The starting design was an antibody Fv that sat over a short helix of its target, a pyridoxamine 5'-phosphate oxidase family protein from Methanosalsum natronophilum. All structures and binding effects described here were computed, not measured.

Target sequence: MKADLRYLFDTYSLAALATSDHDNRPYINLVTVAVTQDLKHILFSTNMFTQKYNNISNNPKVSLLLDSRKNSITDLYDAIAVTVIGTCTELGSDELPYFLEIYLNKNPELADFVHSKDNVLFKVEVEKYILVKNFKDVFELNMNVS

Starting design: VH: EVQLQQSGPELVQPGASVKISCKTSGYTFTSKFMHWVKQSHGKSLEWIGGIYPGSDDISYKQSFKDKATLTVDKSSSTAYMELNSLTSEDSAVYYCATSGRDYWGQGTLVTVSA VL: DILLTQSPAILSVSPGERVSFSCRASQSVYSILHWFQQRINGSPRLLIEYASRLQSGIPSRFSGSGSGTDFTLTINSVESEDIADYYCQQGLEYPLTFGSGTKLEIK

A model of the two together, with the target as the first chain:
Amino acid sequence: MKADLRYLFDTYSLAALATSDHDNRPYINLVTVAVTQDLKHILFSTNMFTQKYNNISNNPKVSLLLDSRKNSITDLYDAIAVTVIGTCTELGSDELPYFLEIYLNKNPELADFVHSKDNVLFKVEVEKYILVKNFKDVFELNMNVS
Amino acid sequence: EVQLQQSGPELVQPGASVKISCKTSGYTFTSKFMHWVKQSHGKSLEWIGGIYPGSDDISYKQSFKDKATLTVDKSSSTAYMELNSLTSEDSAVYYCATSGRDYWGQGTLVTVSA
Amino acid sequence: DILLTQSPAILSVSPGERVSFSCRASQSVYSILHWFQQRINGSPRLLIEYASRLQSGIPSRFSGSGSGTDFTLTINSVESEDIADYYCQQGLEYPLTFGSGTKLEIK
Repeated sequence: MKADLRYLFDTYSLAALATSDHDNRPYINLVTVAVTQDLKHILFSTNMFTQKYNNISNNPKVSLLLDSRKNSITDLYDAIAVTVIGTCTELGSDELPYFLEIYLNKNPELADFVHSKDNVLFKVEVEKYILVKNFKDVFELNMNVS
Repeated sequence: EVQLQQSGPELVQPGASVKISCKTSGYTFTSKFMHWVKQSHGKSLEWIGGIYPGSDDISYKQSFKDKATLTVDKSSSTAYMELNSLTSEDSAVYYCATSGRDYWGQGTLVTVSA
Repeated sequence: DILLTQSPAILSVSPGERVSFSCRASQSVYSILHWFQQRINGSPRLLIEYASRLQSGIPSRFSGSGSGTDFTLTINSVESEDIADYYCQQGLEYPLTFGSGTKLEIK
């Protein structure tokens, strides 16, 4: 399972992020992601003046979907997908050099975006991964540490 | 609420070592970076290094690489800094601080005197 | 290492006055500059994050501005509880570095 997660996060950088507004209405958008080596955190950057930022500020519970779709007939058999369940927080000022390095090593073209005044880096503390492969095989990995 | 409680003052002789503890509560210890900061008498703040308990990754300021050793005990949610080969230049207040918005320990005074 | 230069070393003002603290970085830190307050015998306290973001629980008389290399912390009407040392800190790269501080005194 961990090998498939590393393959997905190493190969693909776009994930669908699900947030909810004050009325519990779901909102879905794309974000560019990186994962920490221990799989405990997923990083993405966004502008402060977006719906997703407002949603996270009100409700930090989020989900992410990352998959290997090629938009081809073979996706039914070959595609693998992971759902991530977690809690999203904005990075603190003192931890930024550590996590920013991870994010930019994966996504070096986003350096100007991440450094822009109104853009922020979030970390998702991962609670659970749900991996689907071979059309119907489901695997779960719980990351909760108390 | 988040709390960082440091060990008490140390009065030590030159050449000795000291190990300062920083016990944490109120948050997930492995989810936040832990930093150590030196404040010499008269007000300078100097970053010593930081440790990420989740991955055990450590970063040191070059000048402290041979002076300080950062460790954690995840089972007790406690961070440690050991200072070796103490001289009078090491006399200072030492703070632990977690990542995020403003959580600092109360400081640990280390006095090195002959 | 990114050097932060704070000026002046001491600011002495009357209550109600507007005061500004300067911090200059040796290279661009974009907006990744933070301001701390430290009262006598206290631990540092985060006031402003990312140059201009006021922290929760900090009075609105505090504000921050600047980007690149030149940054300013402002108290628009100084109060007696603002007697403290003020430090800037860059968070762009390790080692994290602090300015030498500016002491605020009330006449």

Numbering runs sequentially along each chain, not by an antibody scheme. The helix spanned target S93 to F99. Light H34, E49 and Y50 gathered around target S93, while heavy H35 and S99 hydrogen-bonded to target D94 and E95, respectively. Heavy F33, Y52, S55 and D57 joined light Y94 around target Y98. Beyond the helix, light Y30 lay against target H115, and light R53 formed a salt bridge with target E90. Each trial was compared with the best design so far, called the reference.

Trial 1, light E49W: probably a worse binder. This framework glutamate had hydrogen-bonded to both the side chain and the backbone of target S93. Tryptophan is much bulkier and cannot accept those bonds, which may explain the loss, but the mutant could not be placed reliably on the target. The glutamate stayed.

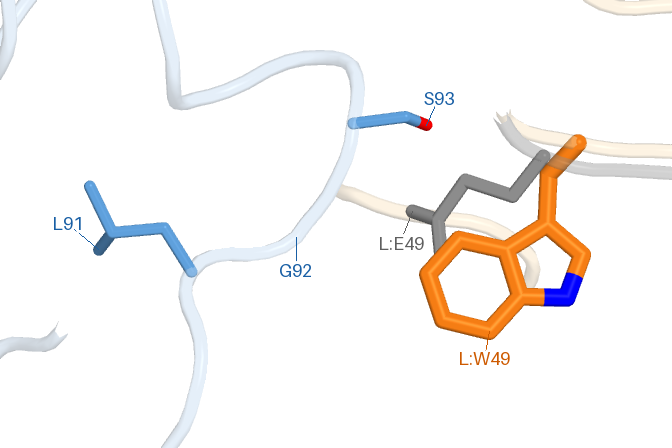
Light E49W beside target L91, G92 and S93, with the old side chain in gray, the new one in orange and target residues in blue. These views use one predicted model apiece and draw its polar contacts as dashes; the text counts only contacts that most of the models share.

In trial 2, the heavy T28R mutant was expected to bind about as avidly as the reference. The CDR-H1 threonine had only grazed target E125, whereas arginine lay against it and formed a salt bridge. An exposed ion pair may do little more than repay the cost of displacing water. The mutation was not kept.

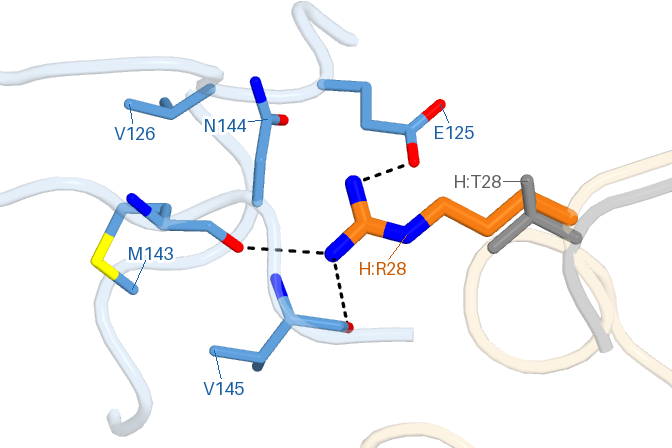
Heavy T28R with target E125, V126 and M143 to V145.

Carrying heavy G54D in trial 3, the design was probably no different a binder from the reference. The CDR-H2 glycine had made slight contact with target D38 and K40. Aspartate gained a salt bridge and a backbone hydrogen bond to target K40, but also brought its negative charge near target D38. Attraction and repulsion may have cancelled, and the reference was unchanged.

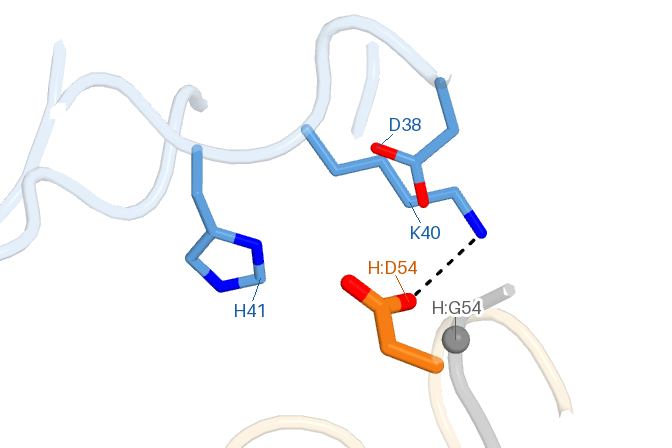
Heavy G54D with target D38, K40 and H41.

With light G91S in trial 4, the binder was predicted to hold the target far more firmly. Glycine at this CDR-L3 position had only brushed target S93, L96 and P97. Serine made a hydrogen bond to the backbone of target S93, suggesting that a small polar side chain filled a gap at the start of the helix. It may also have stiffened the loop. This design became the reference.

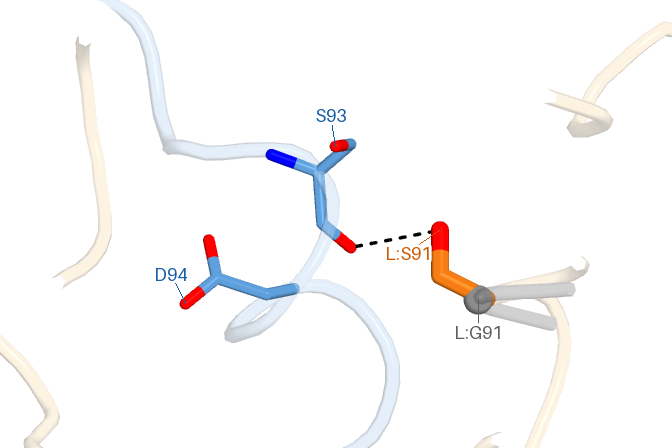
Light G91S with target S93 and D94.

For trial 5, the model suggested that heavy S55N with light H34L/L92V/Y94F left affinity higher than before. In CDR-H2, heavy N55 kept the hydrogen bond to target Y98. In CDR-L1, light L34 touched target S93 less than histidine had. In CDR-L3, light V92 remained at the margin of target P97 and H115, while light F94 still rested on target P97 and Y98 but gave up tyrosine's hydrogen bond to the target D94 backbone.

Elsewhere, light Y50 gained packing against target L96 and V120, and the heavy F33 backbone bonded to target E95. Hydrogen bonds were lost between heavy G54 and target K40, heavy S99 and target D94, and light S91 and target S93, although the latter pair stayed in contact. Better nonpolar packing may have outweighed those losses, but no single mutation could be credited. All four were carried forward.

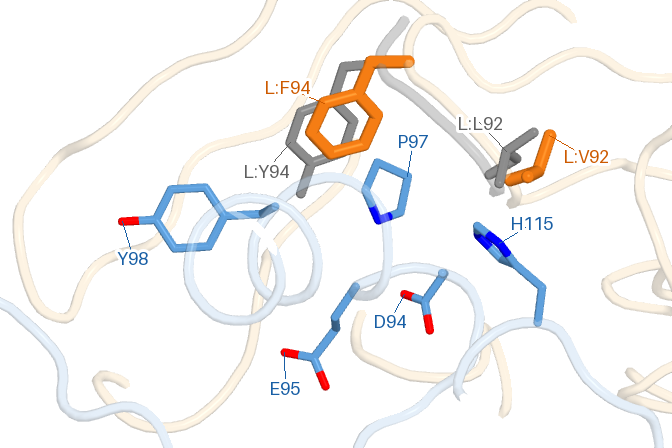
Light L92V/Y94F with target D94, E95, P97, Y98 and H115.

Trial 6, light E93K: probably a neutral change. Glutamate and lysine alike only skimmed target P97, so the charge at this CDR-L3 position seemed to matter little to the interface. The mutation was set aside.

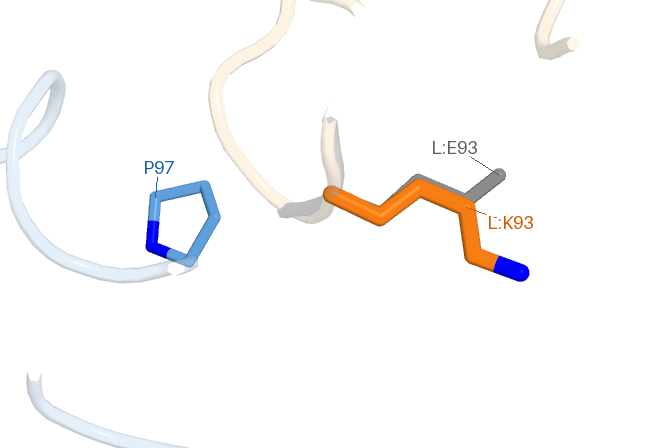
Light E93K with target P97.

In trial 7, the light Y50S mutant was expected to bind far less avidly than the reference. The CDR-L2 tyrosine had spanned target S93, L96 and V120, whereas serine kept only a faint contact with target S93. Heavy S99 also lost its hold on target E95. New contacts elsewhere, including light S31 against target K117, apparently could not replace a ring covering a nonpolar patch. Tyrosine was retained.

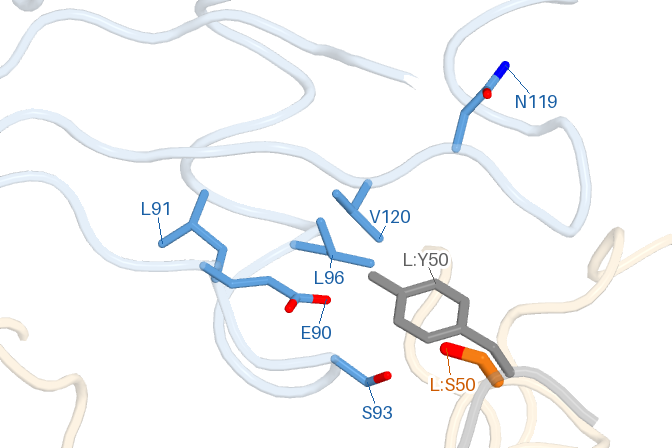
Light Y50S with target residues including S93, L96 and V120.

Carrying heavy R101H and light Y30I/Y50V/S91H in trial 8, the design was probably a far weaker binder than the reference. Light H91 hydrogen-bonded to target S93 and the target D94 backbone, and light I30 still met target H115. Heavy H101 in CDR-H3 just reached target D94, where arginine had made no lasting contact. However, light V50 lost the tyrosine's packing, heavy F33 and S99 lost their bonds to target E95, and heavy Y52 came away from target Y98. Trial 7 made light Y50V a plausible cause, though the effects could not be separated. None of the four was kept.

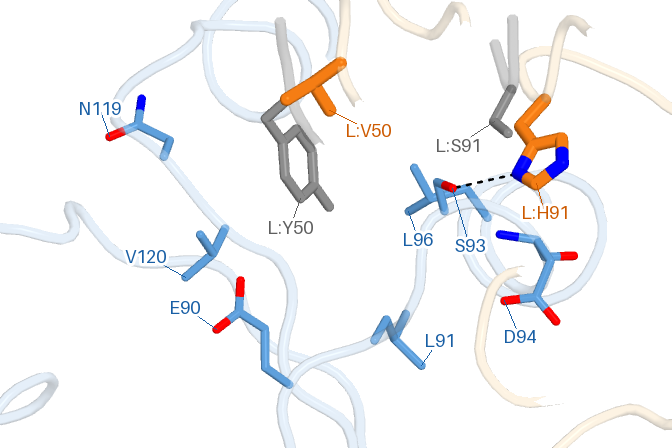
Light Y50V/S91H with target residues including S93, D94, L96 and V120.

With light Y30V in trial 9, the binder was predicted to hold the target far less firmly. The CDR-L1 tyrosine had lain against target H115, which the shorter valine hardly reached. Heavy F33 lost its contacts with target E95, and light Y50 left target L96 while gaining a bond to the target L91 backbone. The long aromatic side chain may therefore have helped seat the whole Fv, and it stayed.

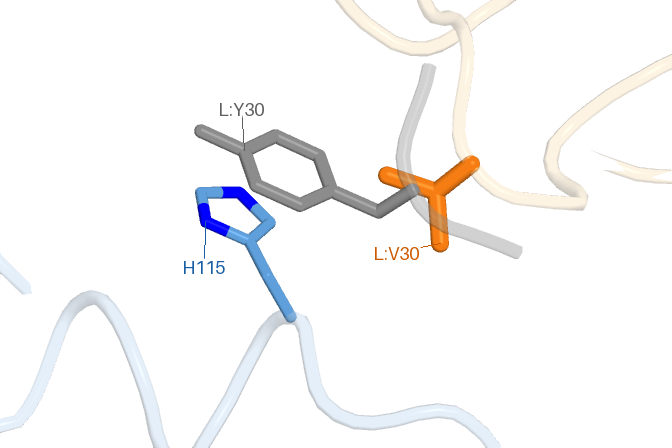
Light Y30V with target H115.

For trial 10, the model suggested that heavy Y52T left affinity far lower than before. This CDR-H2 tyrosine had nestled among target H41, Y98 and F99 and hydrogen-bonded to target K123. Threonine was presumably too short either to fill that aromatic cluster or to reach the lysine, although no trustworthy bound structure was obtained to confirm this. The mutation was dropped.

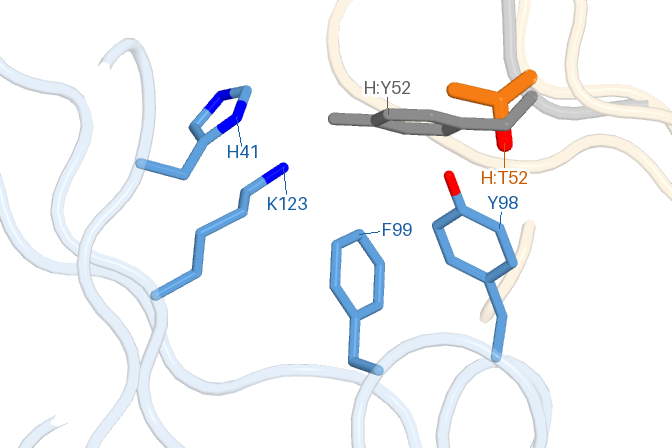
Heavy Y52T, laid onto the earlier design's pose, with target H41, Y98, F99 and K123.

Trial 11, heavy S99A: probably a neutral change. Alanine at this CDR-H3 position still packed against target E95 but lacked serine's hydrogen bond to it. That bond seemed to add little net strength, perhaps because water could satisfy the glutamate equally well. The reference kept serine.

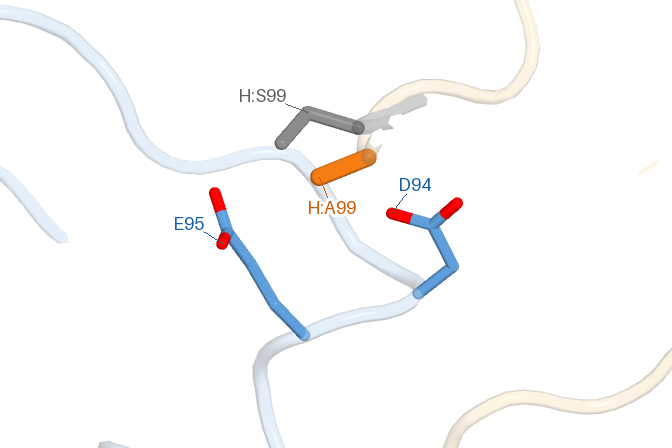
Heavy S99A with target D94 and E95.

In trial 12, the light S91E mutant was expected to bind far less avidly than the reference. Serine had fitted against target S93. Glutamate would have put a longer, negative side chain near target D94 and E95, so crowding and repulsion were both plausible, though the mutant's placement was too uncertain to show either. Serine remained.

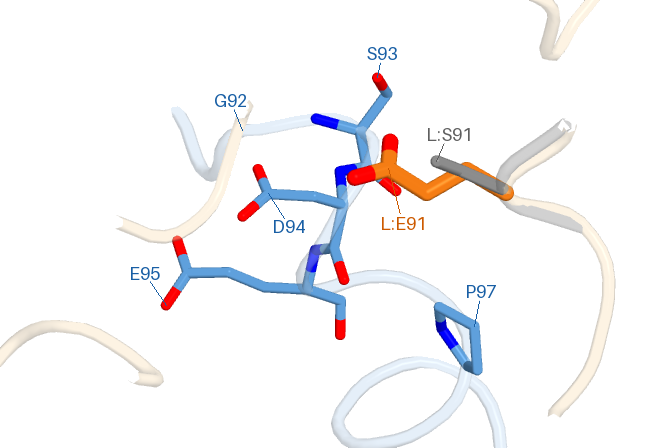
Light S91E, laid onto the earlier design's pose, with target G92 to E95 and P97.

Carrying light Y50I in trial 13, the design was probably a far weaker binder than the reference. Isoleucine only brushed target S93 and K117 and no longer covered target L96 and V120. Light L34 settled against target S93, but light E49 lost its bond to that residue's backbone, and heavy F33 lost contact with target E95. Hydrophobicity alone thus seemed no substitute for the reach and flat face of tyrosine, which was kept.

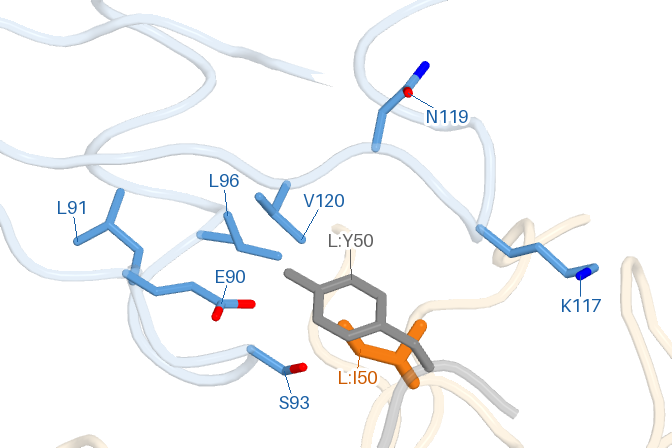
Light Y50I with target residues including S93, L96, K117 and V120.

With light F94L in trial 14, the binder was predicted to hold the target less firmly. Phenylalanine had covered both target P97 and Y98, while leucine kept only the proline. Since the original tyrosine had also reached both, an aromatic ring appeared to suit this position. The mutation was not adopted.

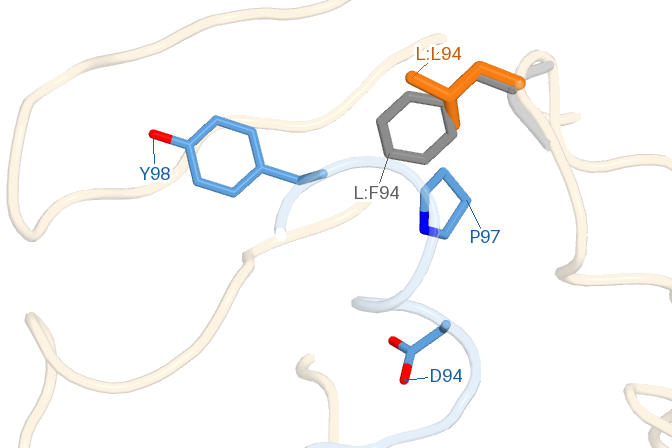
Light F94L with target D94, P97 and Y98.

For trial 15, the model suggested that heavy S99G with light Y30F/L34M/S91N left affinity far lower than before. In the reference, heavy S99 had bonded to target E95, light Y30 had met target H115, and light S91 and, more loosely, light L34 had touched target S93. The variant had no dependable bound arrangement, so contacts could not explain the loss or assign it to one mutation. All four were discarded.

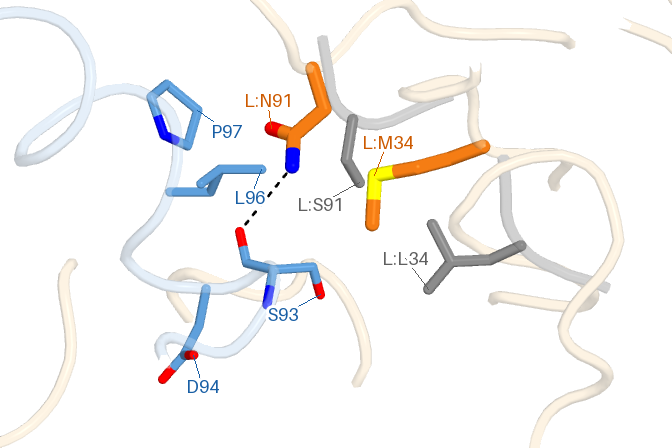
Light L34M/S91N with target S93, D94, L96 and P97.

Trial 16, heavy G54D on the updated reference: probably a better binder. Glycine had made no persistent contact here, while aspartate formed a salt bridge with target K40 despite lying near the like charges of target D38 and E125. The same bridge had brought no predicted gain in trial 3. The intervening mutations may have positioned the loop more favorably, but the contacts did not settle why the outcomes differed. The mutation was kept.

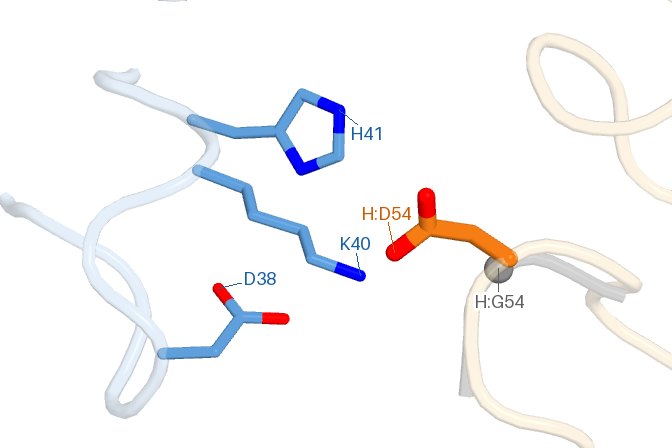
Heavy G54D with target D38, K40 and H41.

The design from trial 16 was the best overall. It carried heavy G54D/S55N and light H34L/G91S/L92V/Y94F, had a confidently modelled interface, and was predicted to bind far better than the start.

Final design: VH: EVQLQQSGPELVQPGASVKISCKTSGYTFTSKFMHWVKQSHGKSLEWIGGIYPDNDDISYKQSFKDKATLTVDKSSSTAYMELNSLTSEDSAVYYCATSGRDYWGQGTLVTVSA VL: DILLTQSPAILSVSPGERVSFSCRASQSVYSILLWFQQRINGSPRLLIEYASRLQSGIPSRFSGSGSGTDFTLTINSVESEDIADYYCQQSVEFPLTFGSGTKLEIK

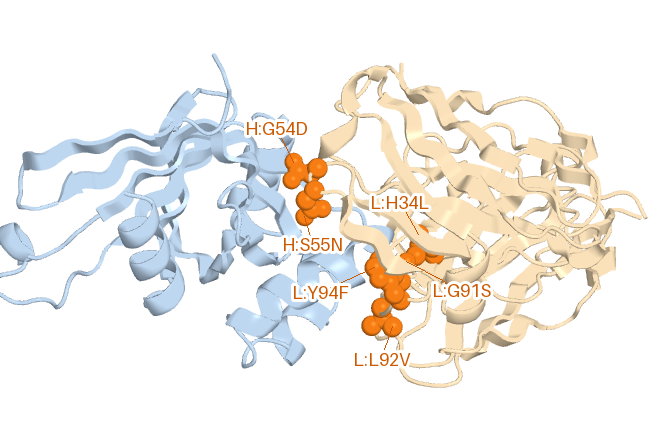
The final complex, with the target in pale blue, the binder in pale orange and side chains that differ from the start as orange spheres.

Overall, the predictions favored a binder that met the acidic start of the target helix with polar groups and covered its surroundings with aromatic rings. Four rings appeared to carry the interface: light Y50 on target S93, L96 and V120; light Y30 on target H115; heavy Y52 among target H41, Y98 and F99; and light F94 on target P97 and Y98. Near target S93, they favored a small serine at light 91 and the hydrogen-bonding glutamate at light 49. An aspartate at heavy 54, facing target K40, helped only in the later background. Heavy F33, H35 and D57 and light I32 and R53 also made contacts in both the starting and final designs, but were never varied.

The predictions argued against replacing any of the four rings with a smaller, nonaromatic side chain, and against tryptophan at light 49 or glutamate at light 91. They gave little reason to add a salt bridge at heavy 28, reverse the charge at light 93 or insist on the hydroxyl at heavy 99. Aromatic coverage and a close fit at target S93 seemed better guides to predicted affinity than the mere presence of another polar contact.